User: The target is methylated-DNA--protein-cysteine methyltransferase, from Bacteria, and the binder is a nanobody; residues are counted sequentially along each chain.
Target sequence: MNSDWLAICATVEAIPRGRVASYGQVAELAGLPGRARLVGRVLSHLPPGSEVPWQRVVNARGEISLPDDAGARQRRLLEREGVSFSASGKIDMRRFGVLA
Starting nanobody: EVQLLESGGGLVQAGDSLRLSCAASGRTKGILVFGWFRQAPGKEREFVAAIFRKSDSTYYADSVKGRFTISRDNAKNTVYLQMNSLKPEDTAIYYCAAVGLDKGRGSSFRRAKFYWGQGTQVTVSS

Modelled complex:
């Protein structure tokens, strides 16, 4: 763990309930432009019991990237926050995106 | 702007305890995370511990888990690092850090900014 993971986690924690950001947006807001893959790695290695709201991070197309049970869990958490998905499984990033 | 001021460093013997304090002042409302880093001579600055303001969730480097405890005082904007069972390998300058979202002038988005204290020396003799 280093200062980059702390900046990423702080940025993700700042995403309001009911809003989402893409991995690239999180990277840019954390002062790490172009480091979207680092964001993914940090969020996938959060310690057990972490309260960082990792569920609020999706890909640039508004899609959940996580497979199977992890993806289903992310969707359930977001739906509980009031985020809606289209029939194709996409989130309307104009409506639910954090940069407004 | 946020200013961070560490205190509590010193010379101790292996096995001793020491408590560091970090007082935050200025525009502290935007702070999301407080942390401690350390830098030993000839080494890179490394993460020690962090505490998230909203959740009070804590995180520790593996090398200090079970020995160090980060905490905060809500009333004073002060963060502490309780260091127990100190080892010579813990010898370093310890830096308080804070992360907040900063609004750039002429910008519609906020981005993370690190604030650093001046550092306090901890020396652990064998």

Expert: Every structure and every effect on binding discussed here comes from computation, not from a laboratory measurement.

User: The first trial makes three changes: F34Y in CDR1, F52I in CDR2 and F114M in CDR3. What happens?

Expert: Together they are predicted to destabilize the complex severely, so the starting nanobody remains the working design. Its Phe52 packs on the target's Leu6, Cys9 and Glu13, and its Phe114 on the target's Ser3, Leu6 and Ala7; Phe34 has no steady contact. The model can't place the variant reliably, so there are no new contacts to read. Losing two aromatic rings from a greasy patch may matter, but the trial can't say which change does the harm.

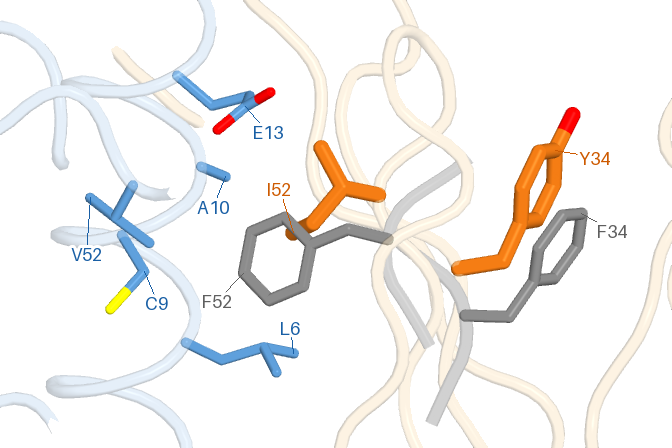
F34Y and F52I, with the old side chains in gray, the new ones in orange and the target's Leu6, Cys9, Ala10, Glu13 and Val52 in blue. Only one of the repeated predictions is pictured each time, with dashes for its possible hydrogen bonds; only those that persist from model to model count as bonds in the text.

User: Next, two CDR3 changes to the starting nanobody: F109V and A112H.

Expert: The modelled interaction gets stronger, and both are carried forward. Phe109 packs on the target's Leu29 and Leu99, while Val109 only grazes Glu28. Ala112 packs on the target's Ala30 and pairs backbone to backbone with Leu29. His112 keeps that pairing and adds packing and a hydrogen bond to the target's Thr11. The polar ring's new partner may offset what position 109 gives up, though the two changes aren't separated.

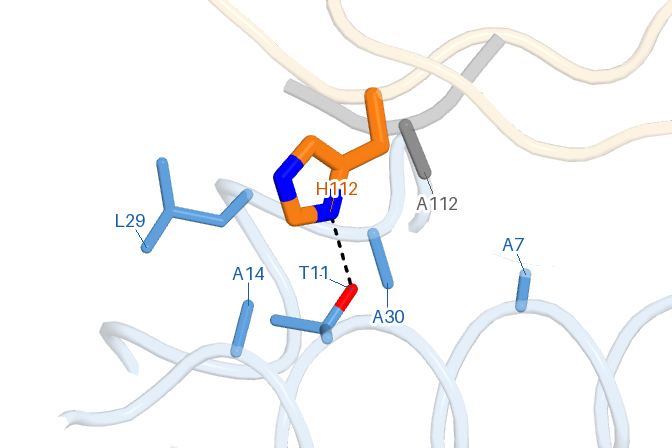
A112H beside the target's Ala7, Thr11, Ala14, Leu29 and Ala30.

User: Now four changes: L32F in CDR1, with V99G, R111L and H112W in CDR3.

Expert: This set is expected to hurt binding badly, and the working design stays as it was. There, Leu32 packs on the target's Ala10 and Ala14, Val99 on Ala10, Arg111 on Gly31, and His112 engages Thr11 and Leu29. The variant has no trustworthy placement. One plausible factor is that glycine leaves position 99 with no side chain to pack, but any of the four could be to blame.

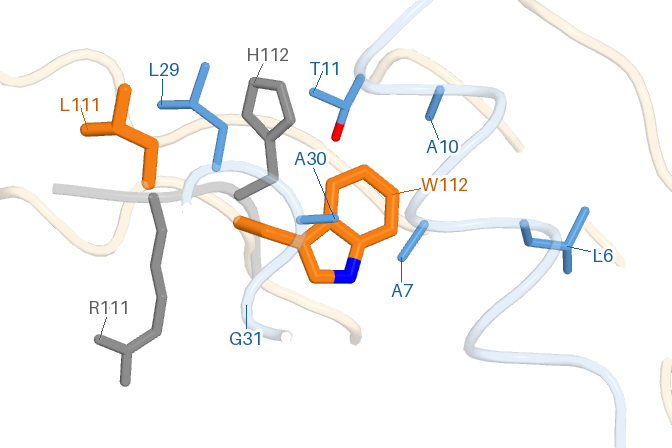
R111L and H112W, with the target's Leu6, Ala7, Ala10, Thr11, Leu29, Ala30 and Gly31.

User: What about S57E in CDR2 with D102A, S108Y and H112A in CDR3?

Expert: The set is predicted to stabilize the complex, and all four changes join the working design. Ser57 makes a hydrogen bond to the target's Glu51. Glu57 instead bonds to Ser50 and to the backbone of Glu51, and packs on Ser50. Ala112 gives up His112's contact with Thr11 but packs on the target's Ala7 and Ala30, keeping the backbone pairing with Leu29. Positions 102 and 108 touch nothing steadily before or after. Glu57's longer polar side chain probably contributes, but the gain belongs to the set.

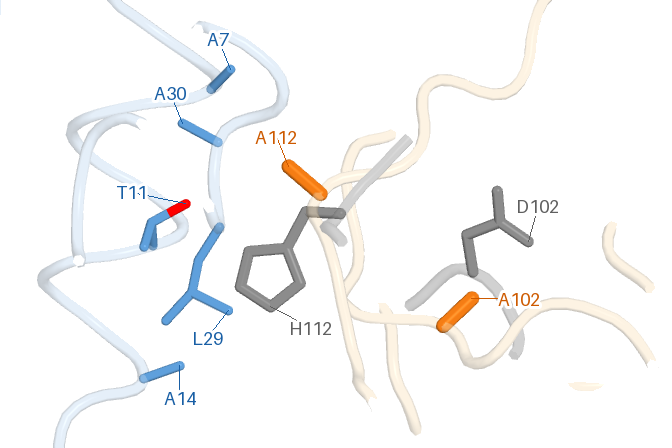
D102A and H112A near the target's Ala7, Thr11, Ala14, Leu29 and Ala30.

User: Then a single change in CDR1, L32A.

Expert: It makes essentially no difference to the predicted binding, so Leu32 stays. Leu32 packs on the target's Ala10; the smaller Ala32 only brushes Ala10 and Glu13. Elsewhere, contacts shift both ways: Phe52 gains Glu13 but loses Val52, for example. Leucine's extra bulk seems to earn little here.

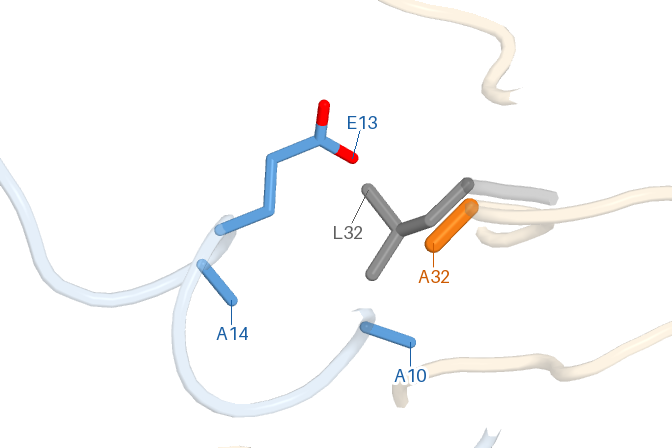
L32A at the target's Ala10, Glu13 and Ala14.

User: Next, Y59K in CDR2 and F114M in CDR3.

Expert: The modelled interaction gets much weaker, and neither change is kept. Tyr59 packs on the target's Met1 and Pro47 and makes a hydrogen bond to Ser50; Phe114 packs on Ser3, Leu6 and Ala7. With no dependable pose for the variant, its contacts are unknown. Lysine lacks tyrosine's aromatic ring, which may count against it at position 59, but the pair can't be split.

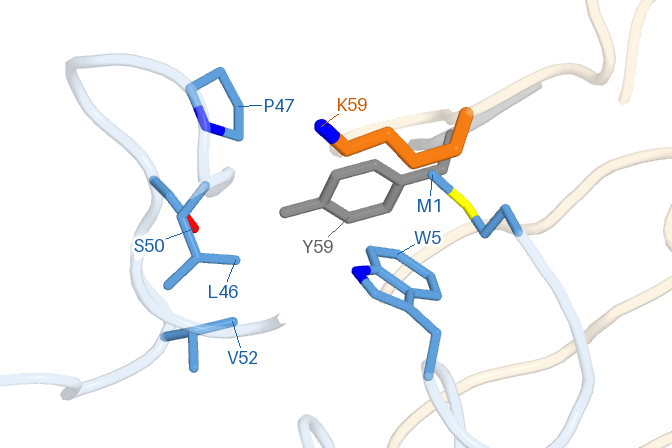
Y59K among the target's Met1, Trp5, Leu46, Pro47, Ser50 and Val52.

User: F114M comes up again, now with L32K in CDR1 and K54R in CDR2.

Expert: This time the set is expected to help, and all three changes are carried forward. Lys32 packs on the target's Ala10, Glu13 and Ala14, where Leu32 reaches only Ala10. Lys54 barely meets Glu13, whereas Arg54 forms salt bridges with the target's Glu13 and Glu51 and a hydrogen bond to Glu51's backbone. Met114 keeps only Ser3 of Phe114's contacts. Positive charge facing two acidic residues is a likely reason for the gain, though the changes arrive together.

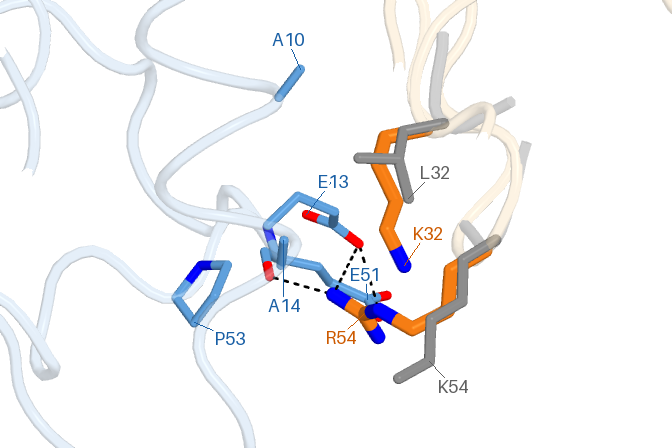
L32K and K54R, with the target's Ala10, Glu13, Ala14, Glu51 and Pro53.

User: Now F52P, E57Y and Y59Q in CDR2, plus V99L in CDR3.

Expert: The set is predicted to destabilize the complex by a wide margin, so the working design is unchanged. In it, Phe52 packs on the target's Trp5, Cys9 and Val52; Glu57 bonds to Ser50 and Glu51's backbone; Tyr59 packs on Met1, Trp5 and Pro47 and bonds to Ser50; and Val99 packs on Leu6 and Ala10. The variant's placement is too uncertain to interpret. Two aromatic side chains and one acidic one go at once, which may be costly, but no single culprit emerges.

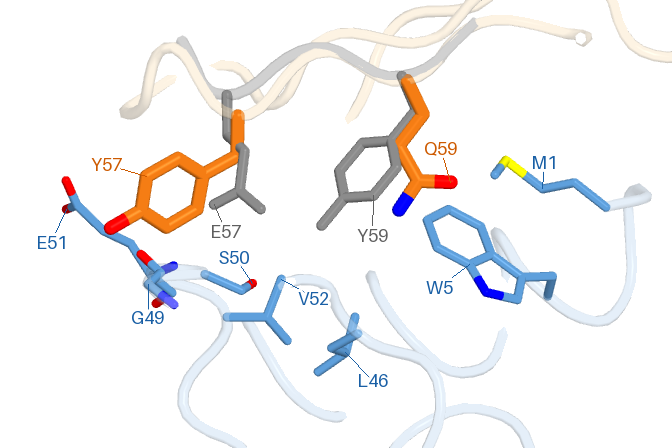
E57Y and Y59Q laid onto the earlier design's pose, with the target's Met1, Trp5, Leu46, Gly49, Ser50, Glu51 and Val52.

User: And K32H in CDR1, E57G and Y59W in CDR2, and V99E in CDR3?

Expert: Again the modelled interaction gets far weaker, and nothing is adopted. The contacts at stake are Lys32's with the target's Ala10, Glu13 and Ala14, plus those just described for Glu57, Tyr59 and Val99. No reliable pose shows what replaces them. A charged glutamate in place of Val99, which sits against nonpolar Leu6 and Ala10, is a reasonable suspect, but only one of four.

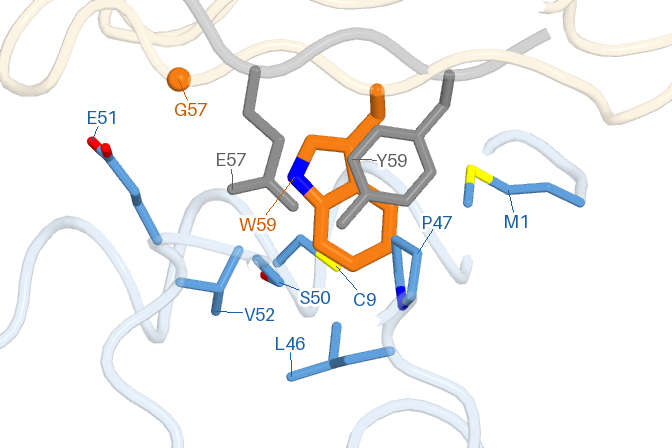
E57G and Y59W near the target's Met1, Cys9, Leu46, Pro47, Ser50, Glu51 and Val52.

User: Y59W returns with a different CDR2 partner, E57R.

Expert: The pair is expected to hurt binding badly, and both original residues stay. Here the contacts can be read. Arg57 makes one hydrogen bond, to the backbone of the target's Pro48, in place of Glu57's bonds to Ser50 and Glu51's backbone. Trp59 packs on Met1, Leu6, Cys9 and Pro47 but loses Trp5 and the bond to Ser50. Lys32 also loses all its contacts. The lost polar contacts may outweigh the added packing.

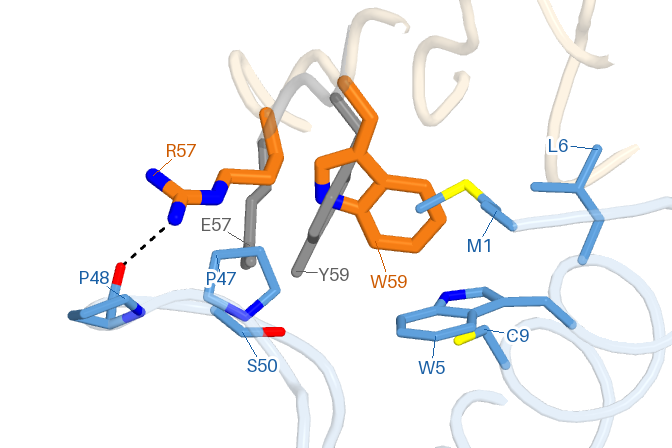
E57R and Y59W, with the target's Met1, Trp5, Leu6, Cys9, Pro47, Pro48 and Ser50.

User: Two more in CDR2: F52R and S55M.

Expert: They are predicted to destabilize the complex strongly, so the working design stands. Arg52 gains a salt bridge with the target's Glu13 and keeps Val52, but gives up Phe52's packing on Trp5 and Cys9. Met55 packs on Glu13 as well as Glu51, which Ser55 already touches. Meanwhile Arg54 loses its own salt bridge with Glu13. The new charge seems largely to replace an existing one, at the price of an aromatic contact.

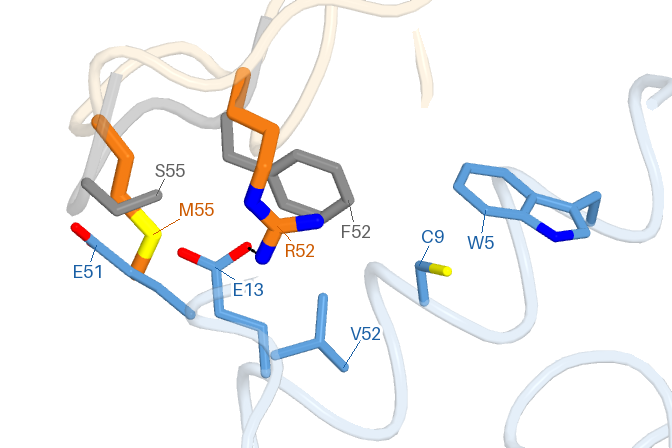
F52R and S55M around the target's Trp5, Cys9, Glu13, Glu51 and Val52.

User: How about V33L in CDR1, S55D in CDR2 and A112T in CDR3?

Expert: The modelled interaction weakens greatly, and none is kept. Leu33 packs on the target's Leu6 and Ala10, just as Val33 does. Thr112 keeps the backbone pairing with Leu29 and adds a side-chain hydrogen bond to Leu29's backbone, but loses Ala7. Asp55 puts a negative charge close to the target's Glu51, where Ser55 is neutral. That repulsion is a likely contributor, not a proven sole cause.

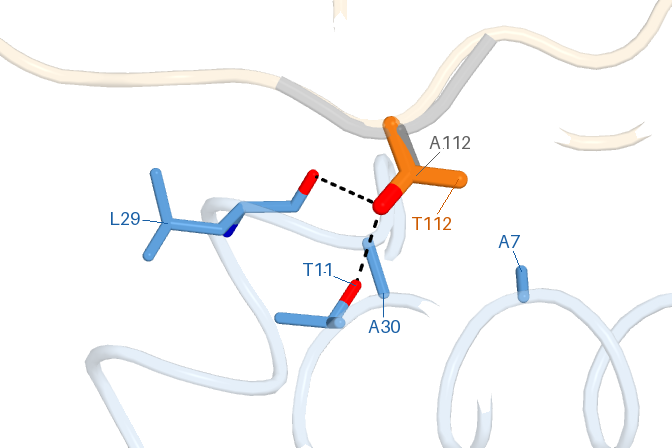
A112T beside the target's Ala7, Thr11, Leu29 and Ala30.

User: Next, S55G and Y59H in CDR2, with A112L in CDR3.

Expert: This, too, is expected to hurt a great deal, and the working design holds. Gly55 hardly meets the target's Glu51. His59 keeps only Pro47, losing Met1, Trp5 and the hydrogen bond to Ser50. Leu112 still packs on Ala7 and Ala30 but loses the backbone pairing with Leu29, and Arg54 loses its salt bridge with Glu51. Histidine's smaller ring may fill the site less well, though the losses are spread across the interface.

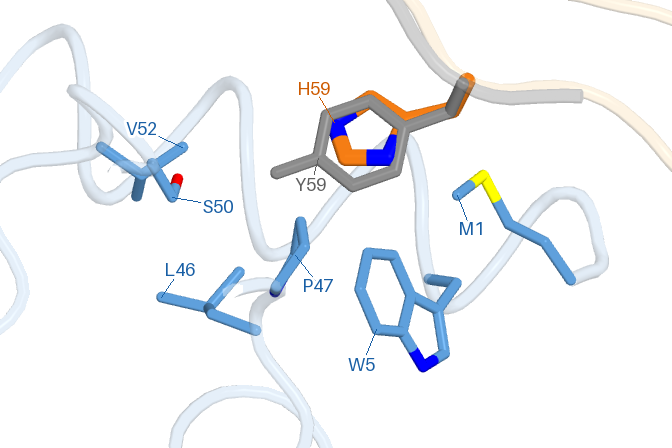
Y59H, with the target's Met1, Trp5, Leu46, Pro47, Ser50 and Val52.

User: A single CDR3 change now, L101V.

Expert: It is predicted to stabilize the complex, and Val101 enters the working design. Because the change is made alone, the gain is its own. Yet both side chains pack on the target's Ala14, so the direct contact doesn't explain it. Nearby, Val99 gains Ala7, Ser107 gains Arg19 and Tyr108 gains Leu99, while Val33 loses Ala10 and Arg111 loses a hydrogen bond to Glu28's backbone. The cause stays open.

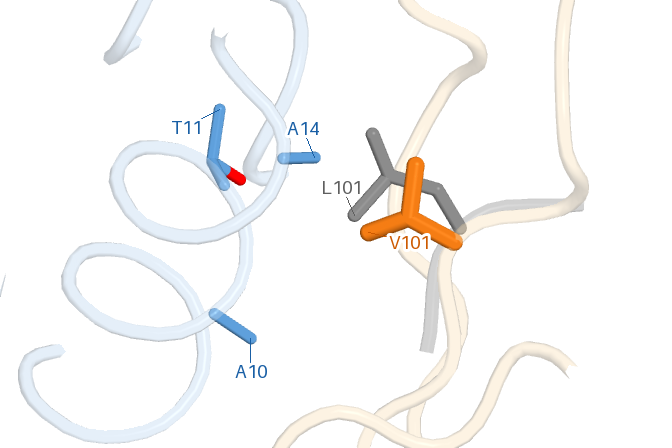
L101V at the target's Ala10, Thr11 and Ala14.

User: And Y108R, also alone in CDR3?

Expert: The predicted binding is about the same, so Tyr108 stays. Tyr108 packs on the target's Leu99 and Ala100. Arg108 keeps Ala100, adding a hydrogen bond to its backbone, but loses Leu99. A polar contact appears to trade evenly for a nonpolar one.

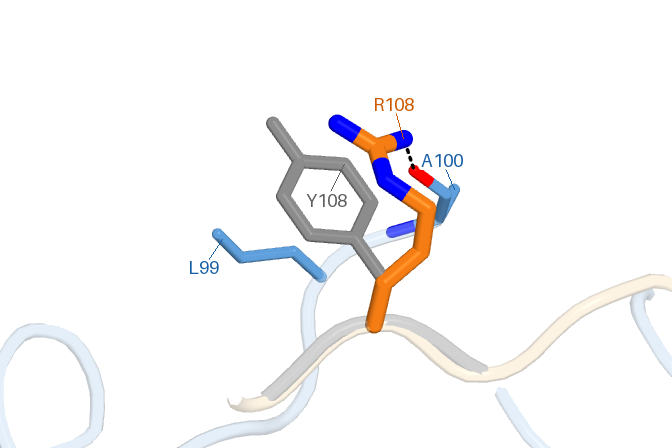
Y108R against the target's Leu99 and Ala100.

User: Then R54T in CDR2 with R111S in CDR3.

Expert: The pair is expected to hurt, and both arginines stay. Arg54 has salt bridges with the target's Glu13 and Glu51; Thr54 just skims Glu13. Arg111 packs on Leu29, which Ser111 hardly reaches. Losing the positive charge at 54 is a probable reason, but the shorter side chain at 111 may share the blame.

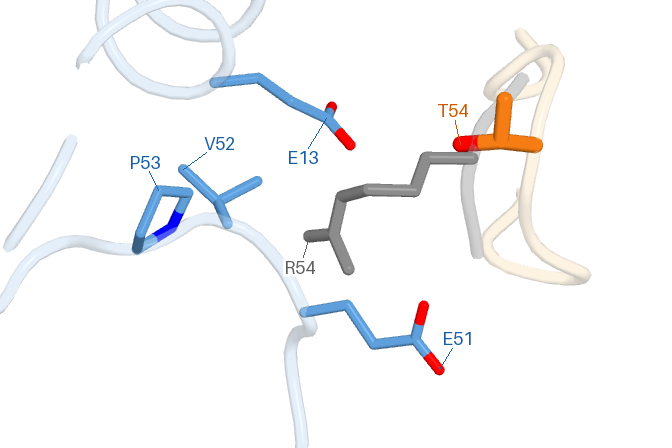
R54T, with the target's Glu13, Glu51, Val52 and Pro53.

User: Which design is best overall, and what does this target want from a binder?

Expert: The best is the working design that took in L101V, predicted to bind far better than the starting nanobody.
Final nanobody: EVQLLESGGGLVQAGDSLRLSCAASGRTKGIKVFGWFRQAPGKEREFVAAIFRRSDETYYADSVKGRFTISRDNAKNTVYLQMNSLKPEDTAIYYCAAVGVAKGRGSYVRRAKMYWGQGTQVTVSS

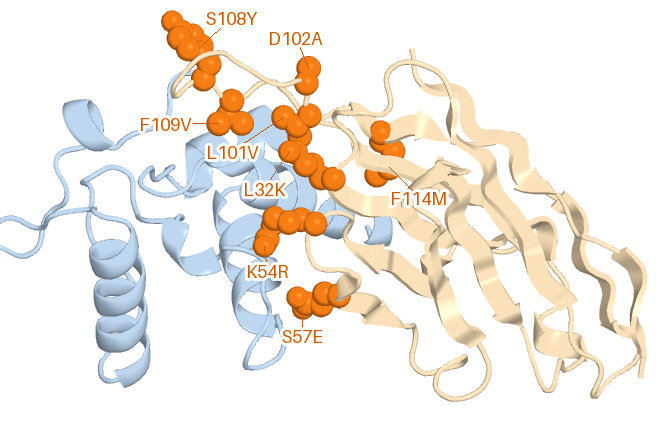
The whole final complex, with the target in pale blue, the binder in pale orange and the side chains that differ from the start as orange spheres.

The predictions favor matching charge at the target's acidic spots. Arg54 faces Glu13 and Glu51, and Lys32 lies against Glu13. Position 32 tolerates alanine in place of leucine, so its demands look modest. Near Glu51, avoid a negative side chain at 55; aspartate, methionine and glycine there all appear in losing sets. Glu57 is different: its hydrogen bonds to Ser50 and Glu51's backbone suit it, and tyrosine, glycine and arginine all fare badly there, always in company.

They also favor aromatic rings in CDR2. Keep Phe52 against Cys9, Glu13 and Val52, and Tyr59 against Trp5, Leu46 and Pro47 with its bond to Ser50. Every replacement tried at either position belongs to a set predicted to be far worse, though none is tested alone.

In CDR3, small nonpolar side chains do well: Val99 against Leu6, Ala7 and Ala10, Val101 against Ala14, and Ala112 beside its backbone pairing with Leu29. Only Val101's benefit is isolated. Glycine, leucine and glutamate at 99, and tryptophan, threonine and leucine at 112, all sit in losing sets. Position 108 accepts tyrosine or arginine. Met114 appears in both losing and winning sets, so its own effect remains unclear.